Engineer: The surface this binder covers is a helix near the C-terminus of a NosL family protein from Campylobacterales, together with a nearby strand and the end of the chain. The binder is an 81-residue minibinder.

The target sequence is: MKKKLLKTLLISSILLTSSSFASDKLTINFTKETSGEIRKLKIYKNPAWASKINFSNKKEAFFSSPKSMFEFYFNKNKWKKFNVKTVDDMEDILVTDFKSHKIIDAKKAYFIYGSNKISPAGDDLVSFSSIEDAKNFKVSNNGRRIFRFSEVSNALIRLLNGRI

The starting binder is: MVEVRFKRKFSEEDKELAEVAAKFFLEKNPDEDVKVIDVLFVEEGPEPEEPGVVFVFRVNGDFYEIQVLKDKKEVVFAREL

Modelled complex:
């Protein structure tokens, strides 16, 4: 009897190793003291807008909105503080799903441009993990376009900032 | 007759490239009633080995991103924003 119980415990150990296969939940670990890199705003005040970049050298930058994150992403002068040379040094680019508040990989996100939602940075992009949620939000909030990460350009960000 | 309106100070080179972009826009949208093309801004880019500029136009309340090569003076990318 005791030997069969030991075999059962080994099966439980195998199940523990498979639990590392469970959903890959990304987190933005901010506190009440955490400020955005671009706008110097407290992240905790608007958590649905929160964004973060983890760099390969273990440095990290926080952003109060997706627009602020993209301002950093397109501005090489801002990278010097973090010893970043290329976009490949940006290990994780994270945004918050506006509906679920789950953290998502920005490169897999859907960004609503031109909606009636105003971020701490003004006119901004609203992020979703699912195309269905993005389409529903676009209709409900007078959104103009849905963009993928690779379709967000510096020209779009400057337009959102009213630099016209 | 279409007015190309510059909404900030542009170099004469950038104005020439903007006219190339404006001509391209009109040729691709022949059925659109265009009276004014607002040239909002320009930036360098995107490729260092092939010099070009990126314009943002406003036409009839819509915004367009148009990339023009400096040497060839031709549009290589355009989209509605």
């Amino acid at each position: 009897m005791k030997k069969k119980l030991l075999k059962t415990l080994l099966i439980s150990s195998i199940l523990l190793t498979s639990s590392s296969f469970a959903s890959d939940k990304l987190t933005i670990n901010f506190t009440k003291e955490t400020s955005g890199e671009i706008r110097k705003l407290k992240i905790y005040k608007n958590p649905a807008w929160a964004s973060k970049i983890n760099f390969s050298n273990k440095k990290e930058a926080f952003f109060s909105s997706p627009k602020s994150m993209f301002e950093f992403y397109f501005n090489k002068n801002k990278w010097k503080k973090f010893n970043v040379k290329t976009v490949d040094d940006m290990e994780d680019i994270l945004v918050t799903d506006f509906k679920s508040h789950k953290i998502i990989d920005a490169k897999k996100a859907y960004f609503i441009y031109g909606s009636n939602k105003i971020s701490p940075a003004g006119d901004d992009l609203v992020s979703f993990s699912s195309i269905e949620d993005a389409k529903n939000f676009k209709v409900s909030n007078n959104g103009r376009r849905i963009f993928r990460f690779s379709e967000v350009s510096n020209a779009l960000i400057r337009l959102l900032n009213g630099r016209i | 007759m279409v007015e190309v309106r510059f909404k900030r100070k542009f170099s004469e080179e950038d104005k020439e490239l903007a006219e190339v972009a404006a001509k391209f826009f009109l040729e691709k949208n022949p059925d659109e009633d265009v009276k004014v093309i607002d040239v909002l801004f320009v930036e360098e880019g995107p490729e260092p080995e092939e010099p070009g500029v990126v314009f943002v136009f406003r036409v009839n309340g819509d915004f367009y991103e148009i990339q023009v090569l400096k040497d060839k003076k031709e549009v290589v990318f355009a989209r509605e924003l």

How do they meet?

Analyst: The binder lays its sheet across target A155, L156, R158 and L159, with salt bridges to target R144 and R145 on the strand. The structures and the direction of every binding change are computed predictions, with no measurement to confirm them.

Engineer: What does F63H do to the binder?

Analyst: F63, on strand 4, rests against target L159. Histidine is predicted to stabilize the complex, and this variant becomes the working design. H63 keeps that contact, while binder E43 gains packing on target A155, and binder E80 and L81 gain polar contacts with target R144. A smaller, more polar ring may suit this spot.

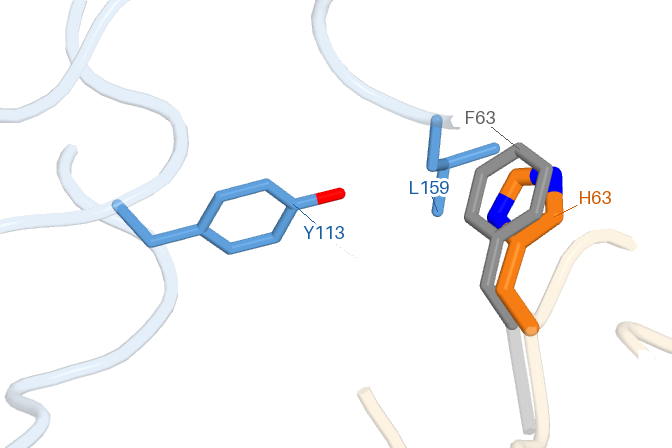
F63H is shown with target Y113 and L159, with the old side chain in gray, the new one in orange and target residues in blue. Here and below, any dashes link polar atoms that lie close in one sampled model; the discussion ignores those that don't recur across predictions.

Engineer: And V42G, on strand 2?

Analyst: V42 only grazes target R158. The variant scores above the working design and replaces it. Glycine makes equally little contact, though binder L81 picks up packing on target L156. The local contacts don't explain the gain.

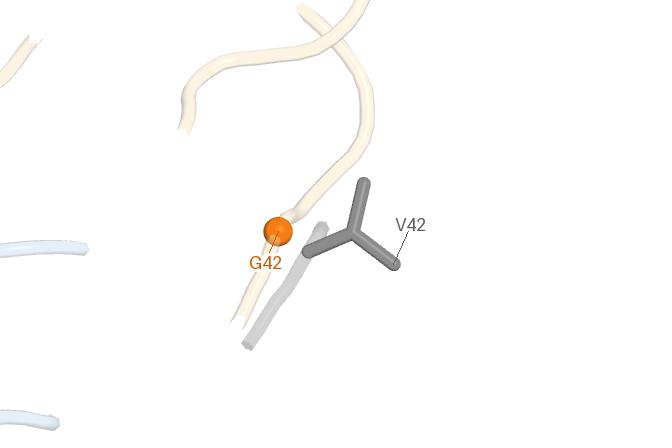
V42G is shown, with no target residue near enough to draw.

Engineer: What about adding a hydroxyl with F6Y?

Analyst: F6, on strand 1, has no consistent contact with the target. The predicted effect is neutral, so the edit is set aside. Tyrosine doesn't engage the target either.

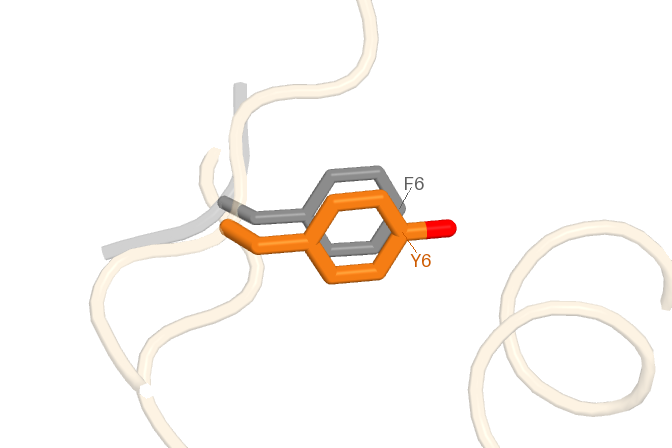
F6Y is shown without any target residue in range.

Engineer: How does L40S/E80M/L81I fare?

Analyst: Binder L40 brushes target L159, E80 packs and forms a salt bridge with target R145, and L81 lies against target L156. The variant ranks far worse and is dropped, with no reliable bound arrangement predicted. Losing the charge pair or reshaping the leucine contact could be responsible, but the edits can't be separated.

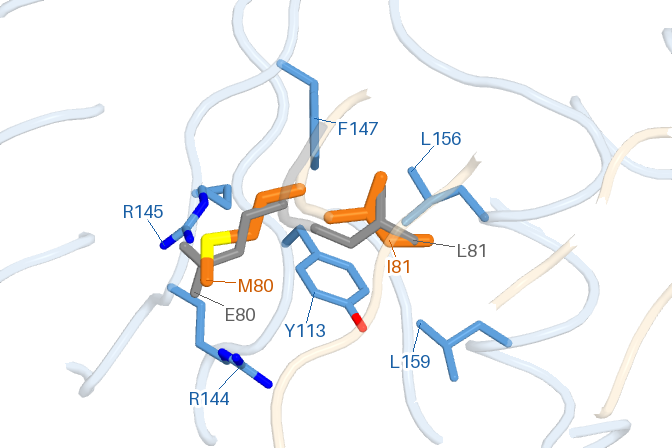
L81I and E80M are shown with target Y113, R144, R145, F147, L156 and L159.

Engineer: V56L adds a single carbon. What happens?

Analyst: V56, on strand 3, touches target L159. The edit is predicted to destabilize the complex greatly, so valine stays. The binder's placement becomes uncertain, perhaps because there is no room for a longer side chain, or because beta-branched valine supports the strand better.

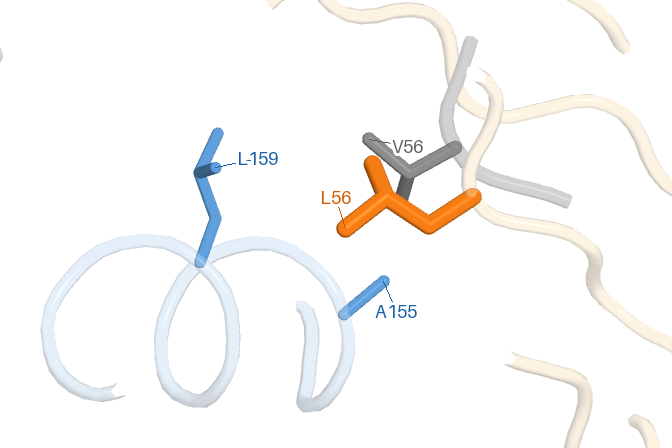
V56L is shown beside target A155 and L159.

Engineer: And L40S/D62Q/E80K?

Analyst: Besides L40's light touch on target L159, this concerns the salt bridges from binder D62 to target R144 and from binder E80 to target R145. The variant scores far below the working design and is discarded. It has no dependable docked structure. Neutralizing one acid and reversing the other beside arginines is a plausible cause, though no edit is isolated.

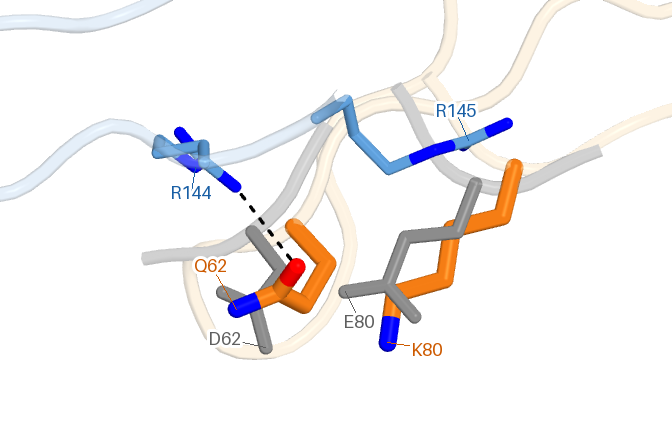
E80K and D62Q are shown with target R144 and R145.

Engineer: What does E43F do?

Analyst: E43, on strand 2, forms a salt bridge with target R158, hydrogen bonds to target N154 and the A155 backbone, and packs against both of those residues. The predicted effect is positive, and F43 joins the working design. The ring lies across the same target residues. Binder R8, V56 and L81 gain contacts with target I164, A155 and R145 respectively, while binder F41 leaves target A155. Covering the alanine and the arginine's aliphatic stem may be worth more than exposed polar bonds, which compete with water.

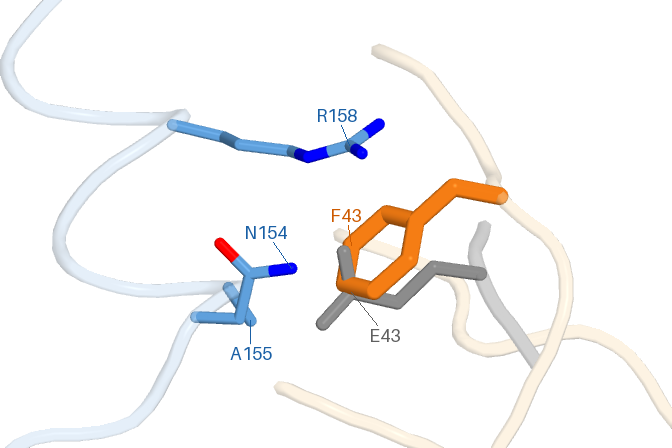
E43F is shown with target N154, A155 and R158.

Engineer: How about R8K/L40S/G61Q?

Analyst: Binder R8 and L40 now both touch target I164, and G61, in a loop, skims target R144. The variant ranks worse and isn't kept. S40 still reaches I164 and Q61 makes a backbone hydrogen bond to R144, but K8 loses steady contact. Binder V56 also loses target A155, and L81 its backbone bond to target R145. These losses may outweigh the new bond, though no single edit can be blamed.

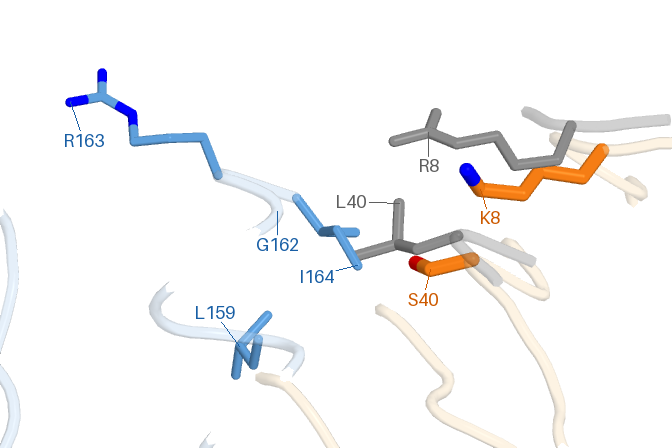
R8K and L40S are shown with target L159, G162, R163 and I164.

Engineer: Back at binder position 63, what does H63N give?

Analyst: H63 sits against target L159. The predicted effect is strongly negative, and histidine remains. No trustworthy placement emerges with asparagine. Since phenylalanine and histidine both pack here, the position probably needs a ring, and polarity alone is not enough.

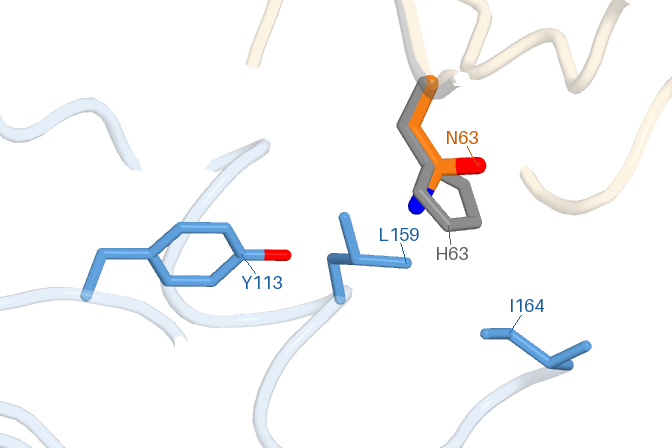
H63N is overlaid on the earlier design's pose, with target Y113, L159 and I164.

Engineer: And F41N?

Analyst: F41, on strand 2, nestles against target R158, L159 and R163. The variant ranks far worse and is rejected. Its bound position is unresolved, but a short amide probably can't replace a broad ring against leucine and the arginine stems.

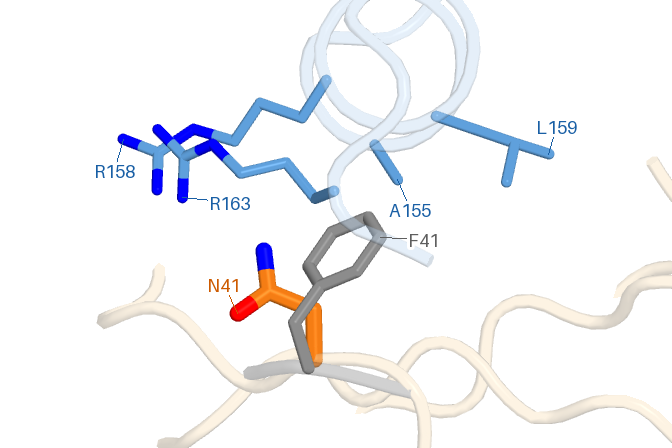
F41N is overlaid on the earlier design's pose, with target A155, R158, L159 and R163.

Engineer: What about L81Y, at the binder's C-terminus?

Analyst: L81 contacts target L156 and makes a backbone hydrogen bond to target R145. Tyrosine is predicted to destabilize the complex severely, so leucine is retained. There is no reliable structure to inspect, though the rigid, hydroxyl-tipped ring may be too large for the space.

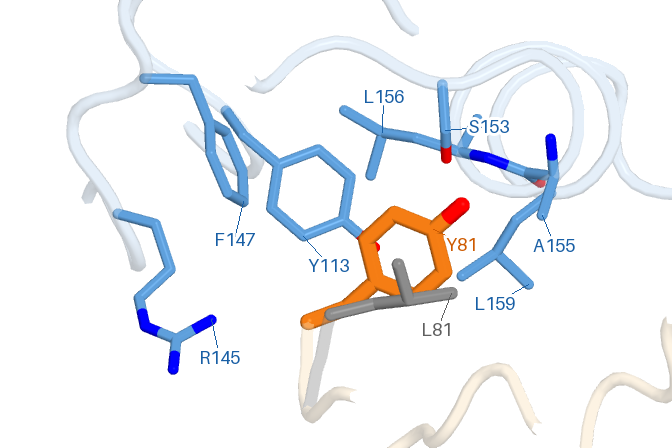
L81Y is overlaid on the earlier design's pose, with target residues including R145, F147, L156 and L159.

Engineer: How does R79Q compare?

Analyst: R79, on strand 5, hydrogen bonds to target S153 and the backbone of target E151. The variant scores above the working design and takes its place. Q79 touches those residues only lightly, while binder R8 gains a hydrogen bond to the target I164 backbone and binder L81 gains packing on target A155. Removing a long, positive side chain may let the binder settle better on this arginine-rich surface.

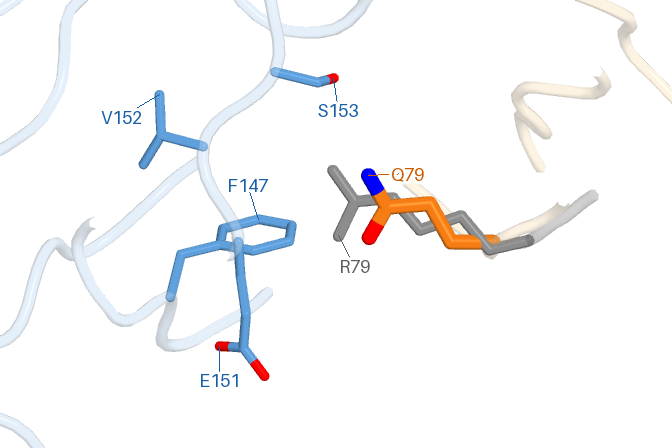
R79Q is shown with target F147, E151, V152 and S153.

Engineer: And K35S?

Analyst: K35 lies in a binder loop with no lasting target contact. The variant ranks about level, leaving the working design unchanged. Serine also stays out of the interface, which probably explains the indifference.

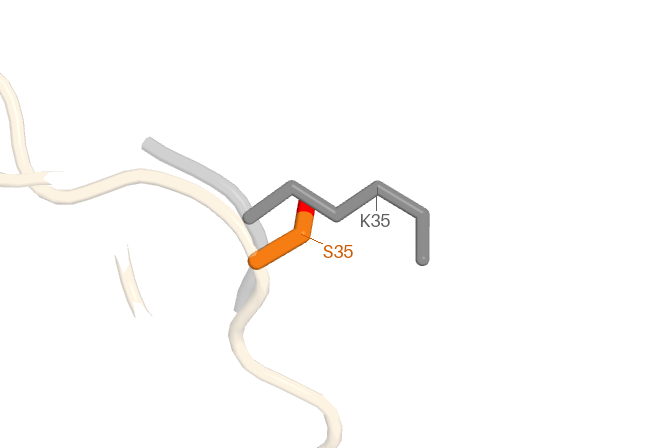
K35S is shown, with no target residue close enough to include.

Engineer: What happens with F6Y/P46D/I66F?

Analyst: None of these binder residues, F6 on strand 1, P46 in a loop or I66 on strand 4, steadily touches the target. The variant ranks better, and all three edits are carried forward. D46 just reaches target K76, Y6 and F66 stay out of contact, and binder R8 loses its hold on target I164. Attraction to the lysine or altered packing within the binder might help, but the contacts don't settle it. F6Y alone is neutral on an earlier working design.

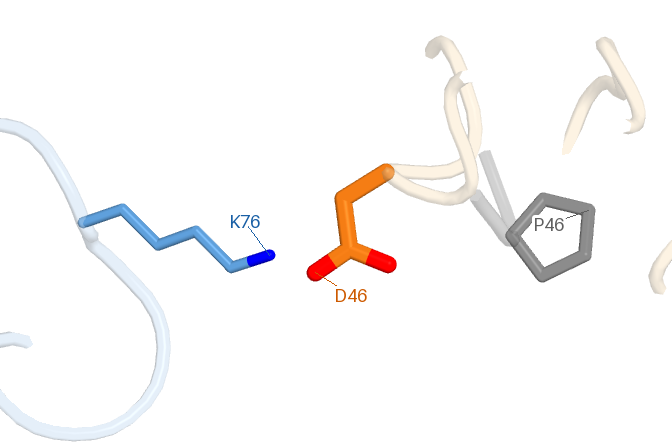
P46D is shown with target K76, with the old binder overlaid on the new pose.

Engineer: What does V56Y do?

Analyst: V56 now rests on target A155. The predicted effect is strongly negative, and valine stays. As with leucine, the binder can't be placed with confidence. Both larger replacements fare badly, which suggests a tight fit against the helix.

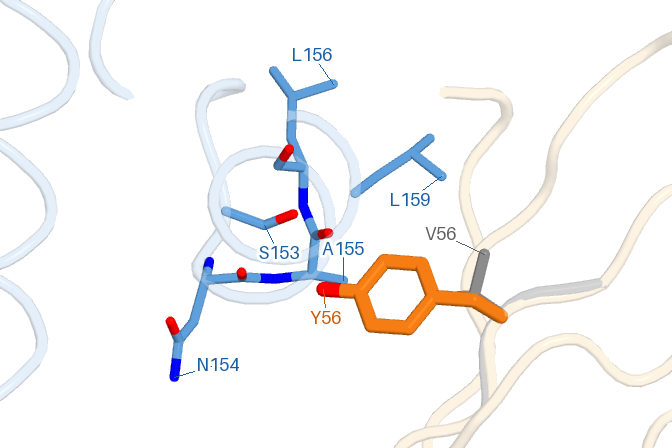
V56Y is overlaid on the earlier design's pose, with target S153, N154, A155, L156 and L159.

Engineer: And V54W, on the same strand?

Analyst: V54 makes glancing contact with target A155. The variant scores far below the working design and is dropped. The binder shifts on the target, and W54 finds no steady contact. The bulky indole may disturb how the sheet sits.

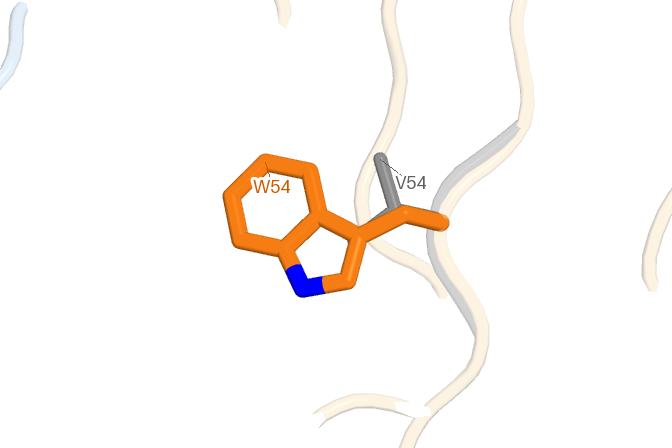
V54W is shown with the old binder overlaid on the new pose and no target residue near enough to draw.

Engineer: Which design is best overall?

Analyst: The one carrying F6Y/V42G/E43F/P46D/F63H/I66F/R79Q. It ranks far better than the start, and its interface is predicted with confidence.

Its sequence is: MVEVRYKRKFSEEDKELAEVAAKFFLEKNPDEDVKVIDVLFGFEGDEPEEPGVVFVFRVNGDHYEFQVLKDKKEVVFAQEL

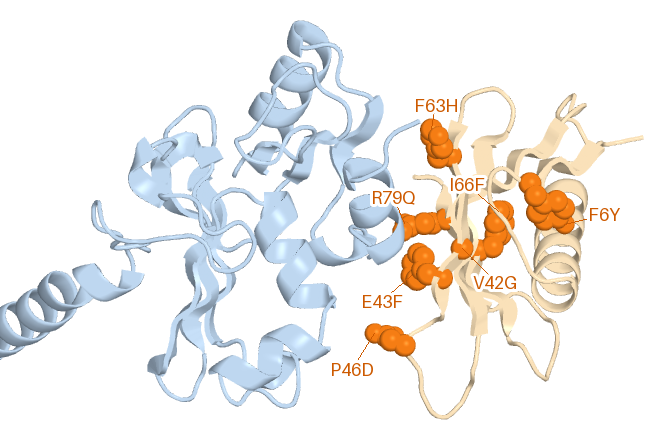
The whole final complex is shown with the target in pale blue, the binder in pale orange and the side chains that differ from the start as orange spheres.

Engineer: So what does this target want from a binder?

Analyst: The predictions favor a closely fitted, largely nonpolar cover for the target helix. That means rings at binder positions 41, 43 and 63: F41 on target R158 and L159, F43 on target N154, A155 and R158, and H63 on target L159, where histidine is preferred to phenylalanine. It also means a compact valine at binder 56 against target A155, and leucine at binder 81 against target A155, L156 and L159.

Around that patch, the favored design has a polar rim. Binder D62 pairs with target R144, E65 hydrogen bonds to target S153, and Q79 and R58 reach the backbone of target E151 and I164 respectively. Binder G61, E80 and L81 make backbone hydrogen bonds along target R144 and R145. Glutamine is preferred to arginine at binder 79, and the acids at 62 and 80 seem worth keeping, though that evidence comes only from combined edits.

The predictions argue against larger side chains at binder 54, 56 and 81, and against trading the rings at 41 or 63 for a small amide.